# Fitting a nanobody to the PTS system fructose-specific EIIABC component

How do you cover a hydrophobic patch that has positive charges beside it? That is the problem posed by this site on the bacterial PTS system fructose-specific EIIABC component. Its largely helical surface mixes leucines with arginines, lysines, histidines and serines, and burying polar groups is costly unless they find partners.

Target sequence: MKISEILLEKCVVADIKGKTKREIITELVEALEKARLIEDVEAVVNVVMEREKLGSTGIGNGVAVPHGKLKNISNIICALGRSPNGVDFDAVDRGPVHIFFLVLAPEDSASLHLKILSRITKILRDQSLRKKVIKLSNTHDIYTSILEEDEKI

Starting nanobody: QVQLVESGGGLVQAGGSLTLSCVASGRIDSTYAMGWFRQAPGKEREFVAAIAWSDGTTNYADSVKGRFTISRDDAKNTVYLQMNSLKPEETAVYYCAAGADLGGTWLPTDYDYWGQGTQVTVSS

Structure prediction before any mutation:
Amino acid sequence: MKISEILLEKCVVADIKGKTKREIITELVEALEKARLIEDVEAVVNVVMEREKLGSTGIGNGVAVPHGKLKNISNIICALGRSPNGVDFDAVDRGPVHIFFLVLAPEDSASLHLKILSRITKILRDQSLRKKVIKLSNTHDIYTSILEEDEKI
Amino acid sequence: QVQLVESGGGLVQAGGSLTLSCVASGRIDSTYAMGWFRQAPGKEREFVAAIAWSDGTTNYADSVKGRFTISRDDAKNTVYLQMNSLKPEETAVYYCAAGADLGGTWLPTDYDYWGQGTQVTVSS
Repeated sequence: MKISEILLEKCVVADIKGKTKREIITELVEALEKARLIEDVEAVVNVVMEREKLGSTGIGNGVAVPHGKLKNISNIICALGRSPNGVDFDAVDRGPVHIFFLVLAPEDSASLHLKILSRITKILRDQSLRKKVIKLSNTHDIYTSILEEDEKI
Repeated sequence: QVQLVESGGGLVQAGGSLTLSCVASGRIDSTYAMGWFRQAPGKEREFVAAIAWSDGTTNYADSVKGRFTISRDDAKNTVYLQMNSLKPEETAVYYCAAGADLGGTWLPTDYDYWGQGTQVTVSS
């Protein structure tokens, strides 16, 4: 599965404004709602926050992967957020988080869920990509840089 | 599509050693992590150890560090947990799990595939 199949450019938020976990996750989910991929923003935010409360998805090196499973979707839904200055997301390395990759999966898609989360973390393991994404000035360039890295791996 | 089968559980005296094995029926992708969790009666499932399939990087719960070793055999799609100096409070059902390599994966909810579990009983 390629990232281009699950991430729309309009679901890339180039300048995350939120300062708390809930605010940041809400911005990402709102981008999905605006793209008509989900309907109930608060319900989806609650699902992701319930998982986040069990342990931070700020996995270090400026990256977080907030995620959750939804009962009433048939496909993976993704949003990407970038904070140029970084925010406190309780990351495991205690560092600021600059890149947020939200993943929503159907409850009955364990294989798909595993594959997409694994691919996202592999793409974002590349330090040069992370540094590039943080510096880029617009949504289109961020989106294309992610897709270009996805093609290489 | 990944089926996980644990083996090697049993009864062991305190201070003893035991090796658990977990065989995967499907291909383990280099982007996966494999882990061991345990659940004692009346307690929540807790992280024990994980290994990244790509490079063998390991992570351990503080309570087992220095005593337990996780390892893998790529050719056999198998992950192992060597448990030394076992304590009675480590009596639990031990589960093998597979999920995305999220770097330090310690939460049960981050794993999508689970084995049926193998009982480890440590007697005093």

All structures and binding effects here come from computation rather than measurement. Numbering runs sequentially along each chain, without an antibody scheme.

The starting binder uses CDR1 (Thr31, Tyr32) and CDR3 (Ala100, Asp101, Leu107, Asp110, Asp112, Tyr113). Mutations are always in the binder, and each round is built on and compared with the best design so far.

## Round 1: Ala100His

Ala100 rests against the target's Leu117. In silico, Ala100His should lower affinity for the target. The variant has no reliable modelled pose, but an imidazole may be too bulky or polar to replace a methyl here. Alanine stays.

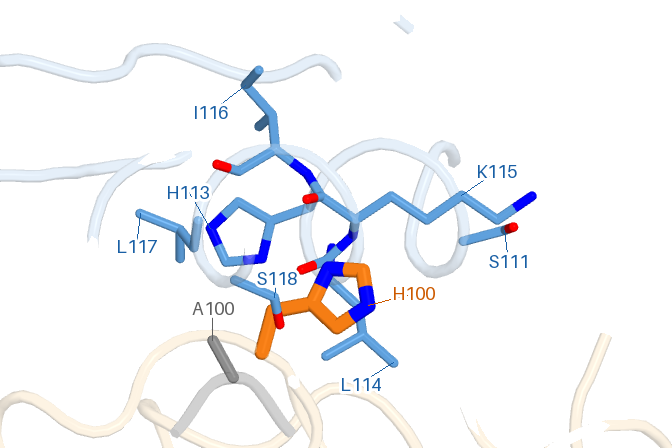
Ala100His overlaid on the earlier pose near Leu114 and Leu117, with the old side chain gray, the new one orange and target residues blue. Each close-up shows one of several predicted models, with close polar atoms joined by dashes; the text follows the consensus of the predictions, so the two can differ.

## Round 2: Gly99Tyr + Asp101Asn + Gly103Leu

Asp101 forms a salt bridge with target Arg125, while Gly99 and Gly103 graze target Leu114 and Ile59, respectively. For this variant, predicted binding deteriorates. No clear pose emerges, and all three mutations are dropped. The lost charge or the replacement of two flexible glycines could be responsible.

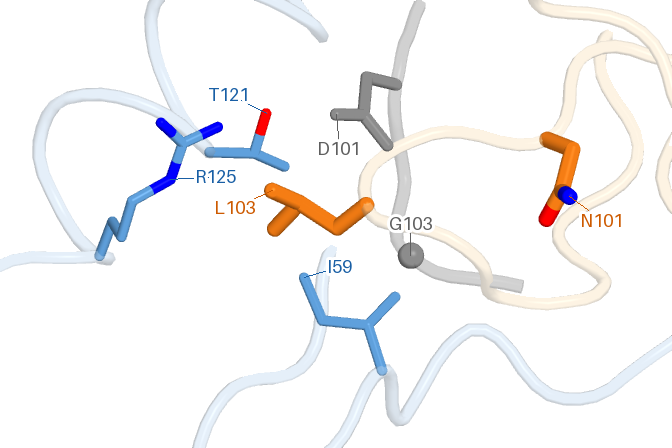
Gly103Leu and Asp101Asn with target Ile59, Thr121 and Arg125.

## Round 3: Asp101Ser

Here the partner of target Arg125 changes alone. For the Asp101Ser variant, computed affinity declines. Its placement is uncertain, but a neutral serine cannot form a salt bridge, suggesting that the charge matters. Aspartate stays.

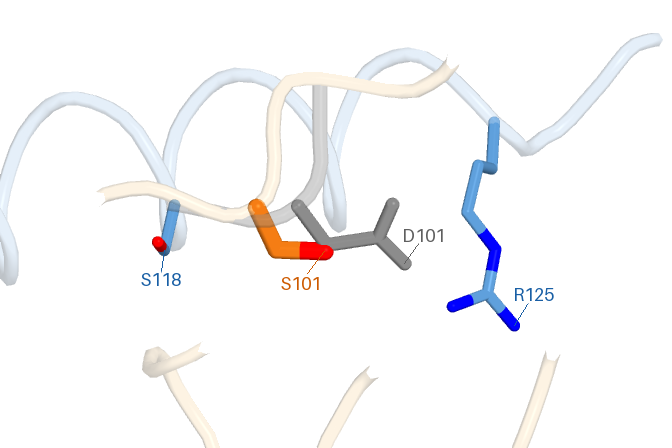
Asp101Ser with target Ser118 and Arg125.

## Round 4: Leu107Tyr

Leu107 lies against the target's Leu54. Leu107Tyr appears to improve binding in the model and is carried forward. Tyrosine keeps that contact, reaches target Gly55 and hydrogen-bonds to the Leu54 backbone. The ring probably covers this helix end more fully.

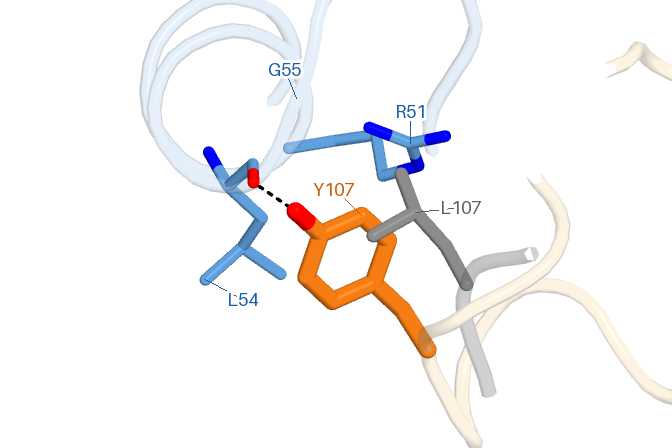
Leu107Tyr with target Arg51, Leu54 and Gly55.

## Round 5: Ser30Phe + Gly99Asp + Tyr113Phe

Ser30 brushes target Arg125, and Gly99 brushes Leu114. Tyr113 sits against target Ser111 and Leu114, hydrogen-bonding to the Ser111 backbone. The variant is predicted to bind far worse and is discarded. It has no dependable pose, so blame is hard to assign, though a carboxylate beside a leucine is one suspect.

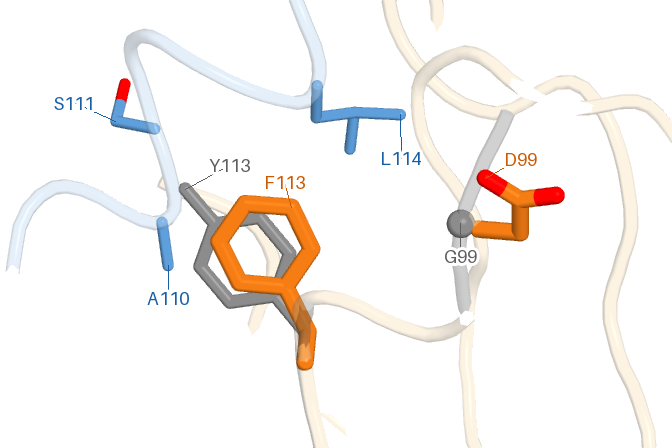
Tyr113Phe and Gly99Asp overlaid on the earlier pose, with target Ala110, Ser111 and Leu114.

## Round 6: Thr31Ser

Thr31 hydrogen-bonds to target Ser118 and nestles against it and Lys122. In silico, Thr31Ser should leave affinity about the same. Serine preserves these contacts, so the methyl seems dispensable. Binder Asp29 gains a salt bridge to target Lys122, and binder Asp112 a hydrogen bond to the target's Leu114 backbone, without evident benefit. Threonine stays.

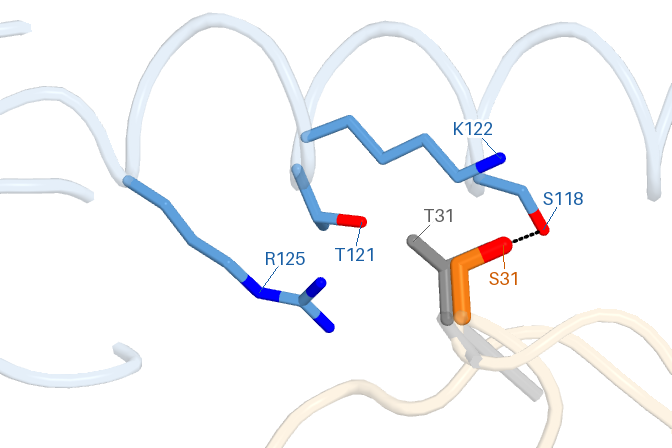
Thr31Ser with target Ser118 and Lys122.

## Round 7: Tyr32Trp + Met34Ile + Trp106Tyr

Tyr32 leans on target Leu114, while Met34 and Trp106 have no lasting target contact. For this variant, predicted binding improves, and all three mutations are kept.

Trp32 still meets Leu114 and adds a hydrogen bond to target Ser118, while binder Tyr107 and Asp110 gain packing against target Arg51. The larger indole may help, but so may loop adjustments from the other two changes.

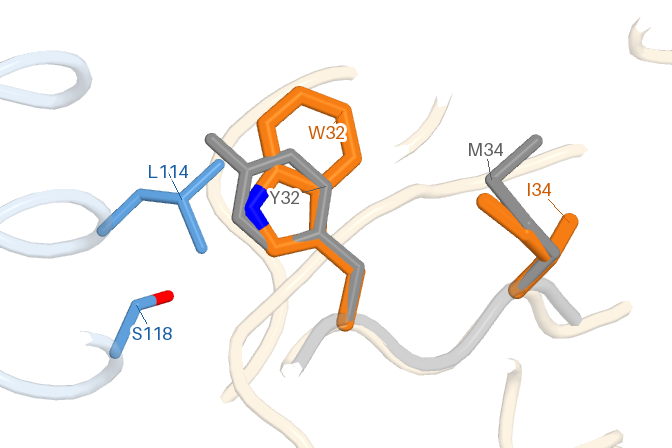
Tyr32Trp and Met34Ile with target Leu114 and Ser118.

## Round 8: Tyr113Phe

Tyr113 contacts target Ser111 and Leu114, with a hydrogen bond to the Ser111 backbone. For the Tyr113Phe variant, computed affinity holds steady. Phenylalanine loses that bond but covers target Ala110, Ser111 and Leu114, while binder Asp110 loses its packing against target Arg51. The hydroxyl apparently adds little. Tyrosine stays.

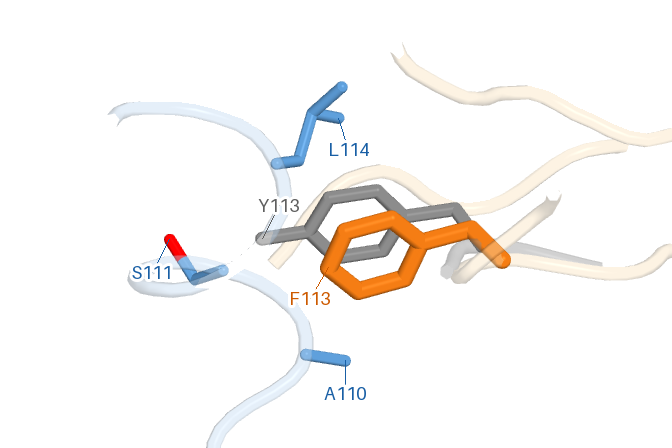
Tyr113Phe with target Ala110, Ser111 and Leu114.

## Round 9: Thr31Asn + Leu102Ala

Thr31 engages target Ser118 and Lys122, while Leu102 only skims target Ile59, His67 and Thr121. The pair appears to impair modelled binding severely and is dropped. No convincing pose is found. Asparagine may fit poorly against the helix, or the leucine may support CDR3 more than its light contacts suggest.

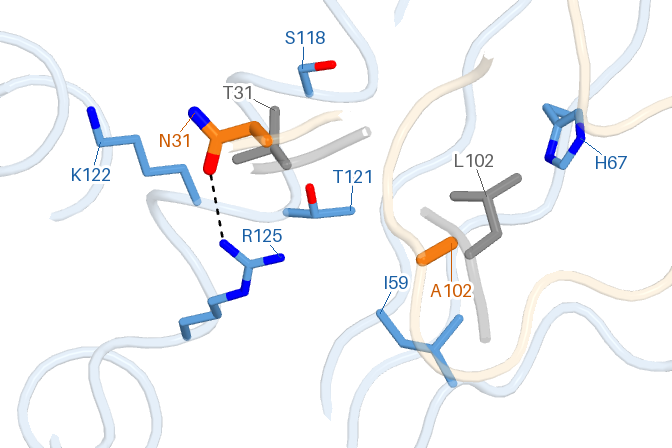
Thr31Asn and Leu102Ala with target Ile59, His67, Ser118 and Lys122.

## Round 10: Ser30Tyr + Asp110Trp + Tyr113Phe

Asp110 forms a salt bridge with target Arg51 and a hydrogen bond with His67. Ser30 grazes target Arg125, and Tyr113 meets target Ser111 and Leu114. The variant is predicted to bind far worse, has no settled pose and is discarded. Tyr113Phe was neutral alone, so suspicion falls on the others, especially the swap of a paired carboxylate for a bulky indole.

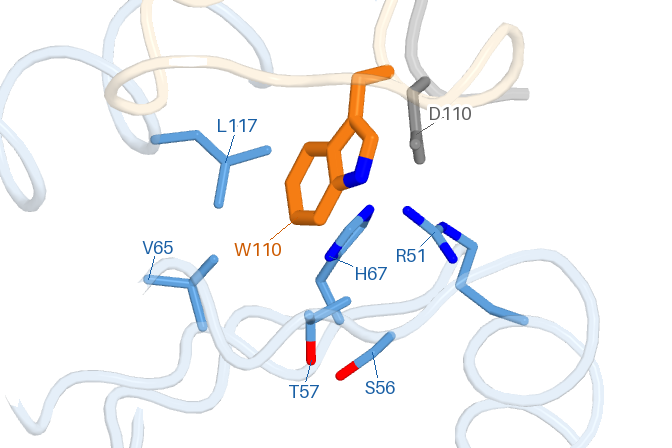
Asp110Trp with target Arg51, His67 and Leu117.

## Round 11: Tyr107Pro

Tyr107 covers target Arg51, Leu54 and Gly55 and hydrogen-bonds to the Leu54 backbone. In silico, Tyr107Pro should raise affinity, making this the best design so far.

Proline retains only the packing against Arg51 and Leu54, so the contacts do not explain the gain. Its ring restricts the backbone and may hold CDR3 nearer its bound shape while still supplying nonpolar surface.

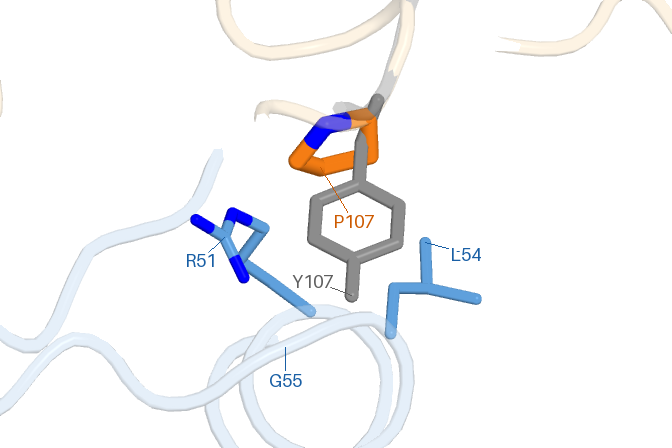
Tyr107Pro with target Arg51, Leu54 and Gly55.

## Round 12: Gly99Arg

Gly99 makes only glancing contact with target Leu114. For the Gly99Arg variant, predicted binding deteriorates sharply. Arginine makes the same marginal contact, which explains little. The loop may need glycine's small size or backbone freedom, and glycine stays.

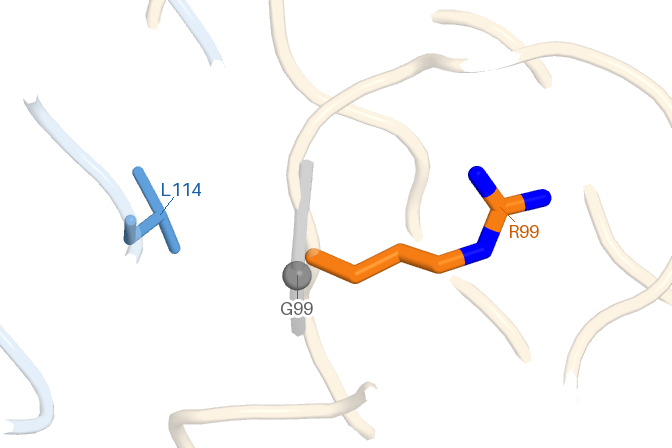
Gly99Arg with target Leu114.

## Round 13: Asp110Thr

Asp110 links target Arg51 and His67. For the Asp110Thr variant, computed affinity declines steeply, and no trustworthy pose remains. Threonine can hydrogen-bond but cannot balance arginine's charge, which is the likely cost. Aspartate stays.

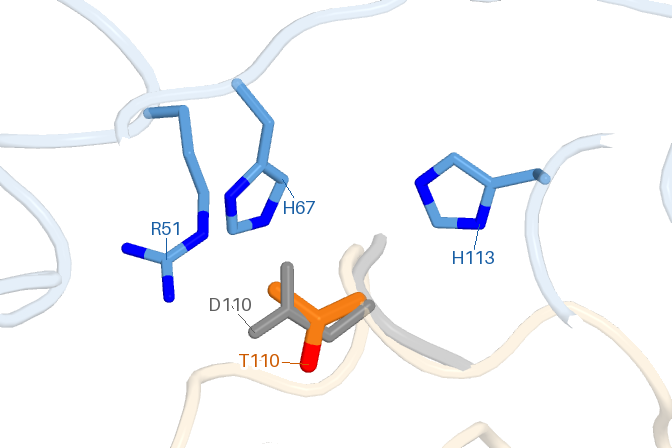
Asp110Thr overlaid on the earlier pose, with target Arg51, His67 and His113.

## Round 14: Trp32Arg

In the best design so far, Trp32's steady contact is with target Leu114. Trp32Arg appears to impair modelled binding greatly and is dropped.

Arginine scarcely reaches target Ser111 and Leu114. Binder Thr31 loses its contact with target Lys122 and now bonds to Ser118 through backbone, while binder Ala100 shifts from target Leu117 to Leu114. An aromatic ring here probably both covers the leucine and keeps its neighbors aligned.

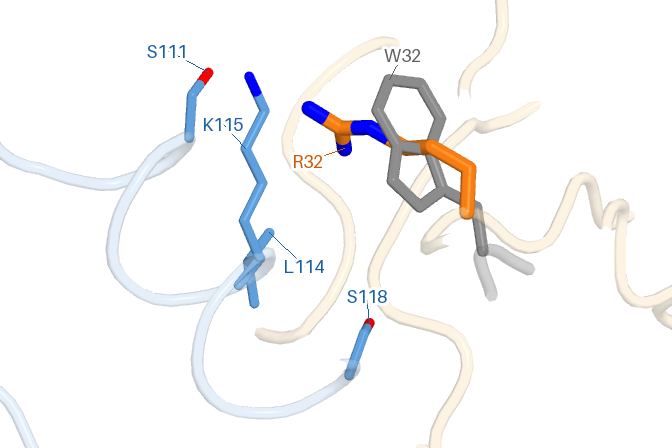
Trp32Arg with target Ser111, Leu114, Lys115 and Ser118.

## Round 15: Asp110Ser

Serine now replaces the aspartate that pairs with target Arg51 and His67. The Asp110Ser variant is predicted to bind far worse and cannot be placed reliably. Serine lacks threonine's branching, so the missing carboxylate is the simplest explanation for both results. Aspartate stays.

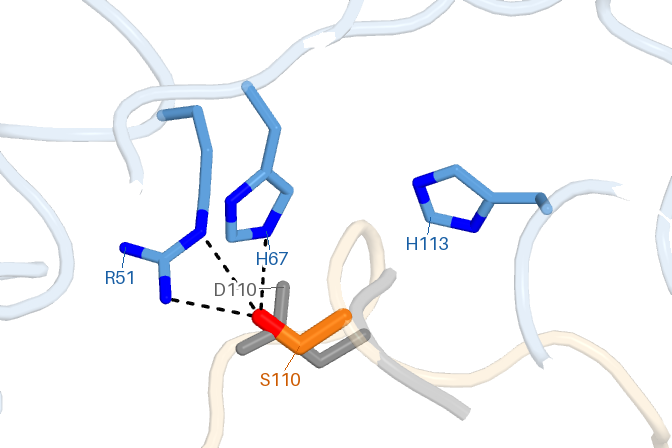
Asp110Ser with target Arg51, His67 and His113.

## Round 16: Thr31Ser + Tyr111Phe

Thr31 contacts target Ser118 and Lys122, while binder Tyr111 has no persistent target contact. In silico, the pair should raise affinity, and both are kept.

Ser31 preserves threonine's contacts, and binder Asp29 again pairs with target Lys122. Binder Thr105 now rests on target Gly55 and hydrogen-bonds to the Ser56 backbone. Thr31Ser alone was neutral in an earlier design, so Tyr111Phe may be repositioning CDR3, but it is never tested by itself.

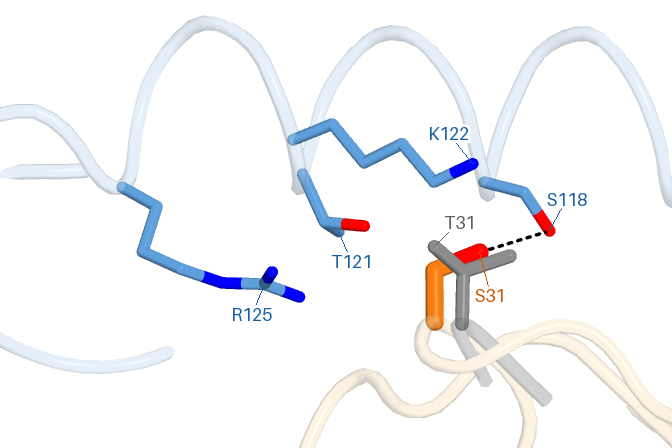
Thr31Ser with target Ser118, Thr121, Lys122 and Arg125.

## Round 17: Gly99Ala

This adds a single methyl where Gly99 grazes target Leu114. For the Gly99Ala variant, predicted binding deteriorates, so glycine stays.

Alanine still only brushes Leu114. Binder Asp110 gains packing against target Arg51 and binder Asp112 a bond to the Leu114 backbone, while binder Tyr113 loses target Ala110. These shifts offer no clear explanation, but the result fits a loop that needs glycine here.

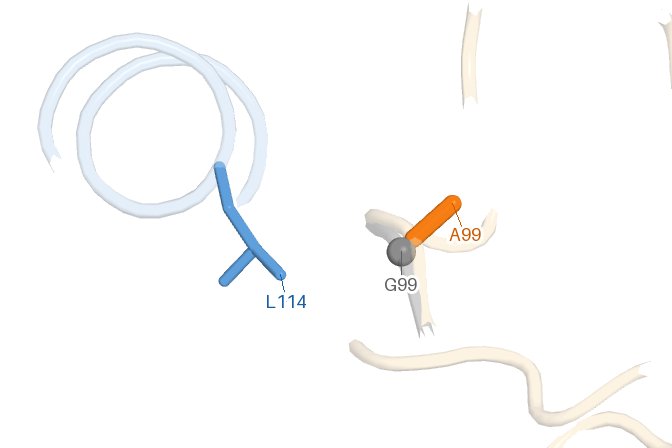
Gly99Ala with target Leu114.

## The resulting design

The best design overall comes from round 16 and carries Thr31Ser + Tyr32Trp + Met34Ile + Trp106Tyr + Leu107Pro + Tyr111Phe. It is predicted to bind far better than the start, with a confidently modelled interface.

Final sequence: QVQLVESGGGLVQAGGSLTLSCVASGRIDSSWAIGWFRQAPGKEREFVAAIAWSDGTTNYADSVKGRFTISRDDAKNTVYLQMNSLKPEETAVYYCAAGADLGGTYPPTDFDYWGQGTQVTVSS

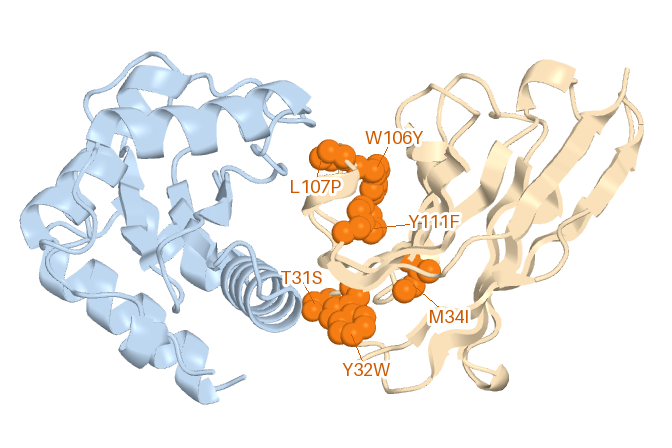
The final complex, with the target pale blue, the binder pale orange and side chains that differ from the start as orange spheres.

## What this target wants

The predictions favor binder carboxylates facing the target's basic residues: Asp110 for Arg51 and His67 above all, and Asp101, which initially pairs with Arg125. Binder Asp112 and Asp29 pair with target Lys69 and Lys122, though neither is tested by mutation.

For packing, they favor an aromatic at binder position 32 over target Leu114, a small Ala100 against target Leu117, and a ring at 107 against target Leu54, with proline ahead of tyrosine and tyrosine ahead of leucine. Binder position 113 accepts tyrosine or phenylalanine, and 31 suits a small hydroxyl side chain.

The changes to avoid in the binder, according to the models, are neutralizing Asp101 or Asp110, putting arginine at 32 or histidine at 100, and giving Gly99 even a methyl group.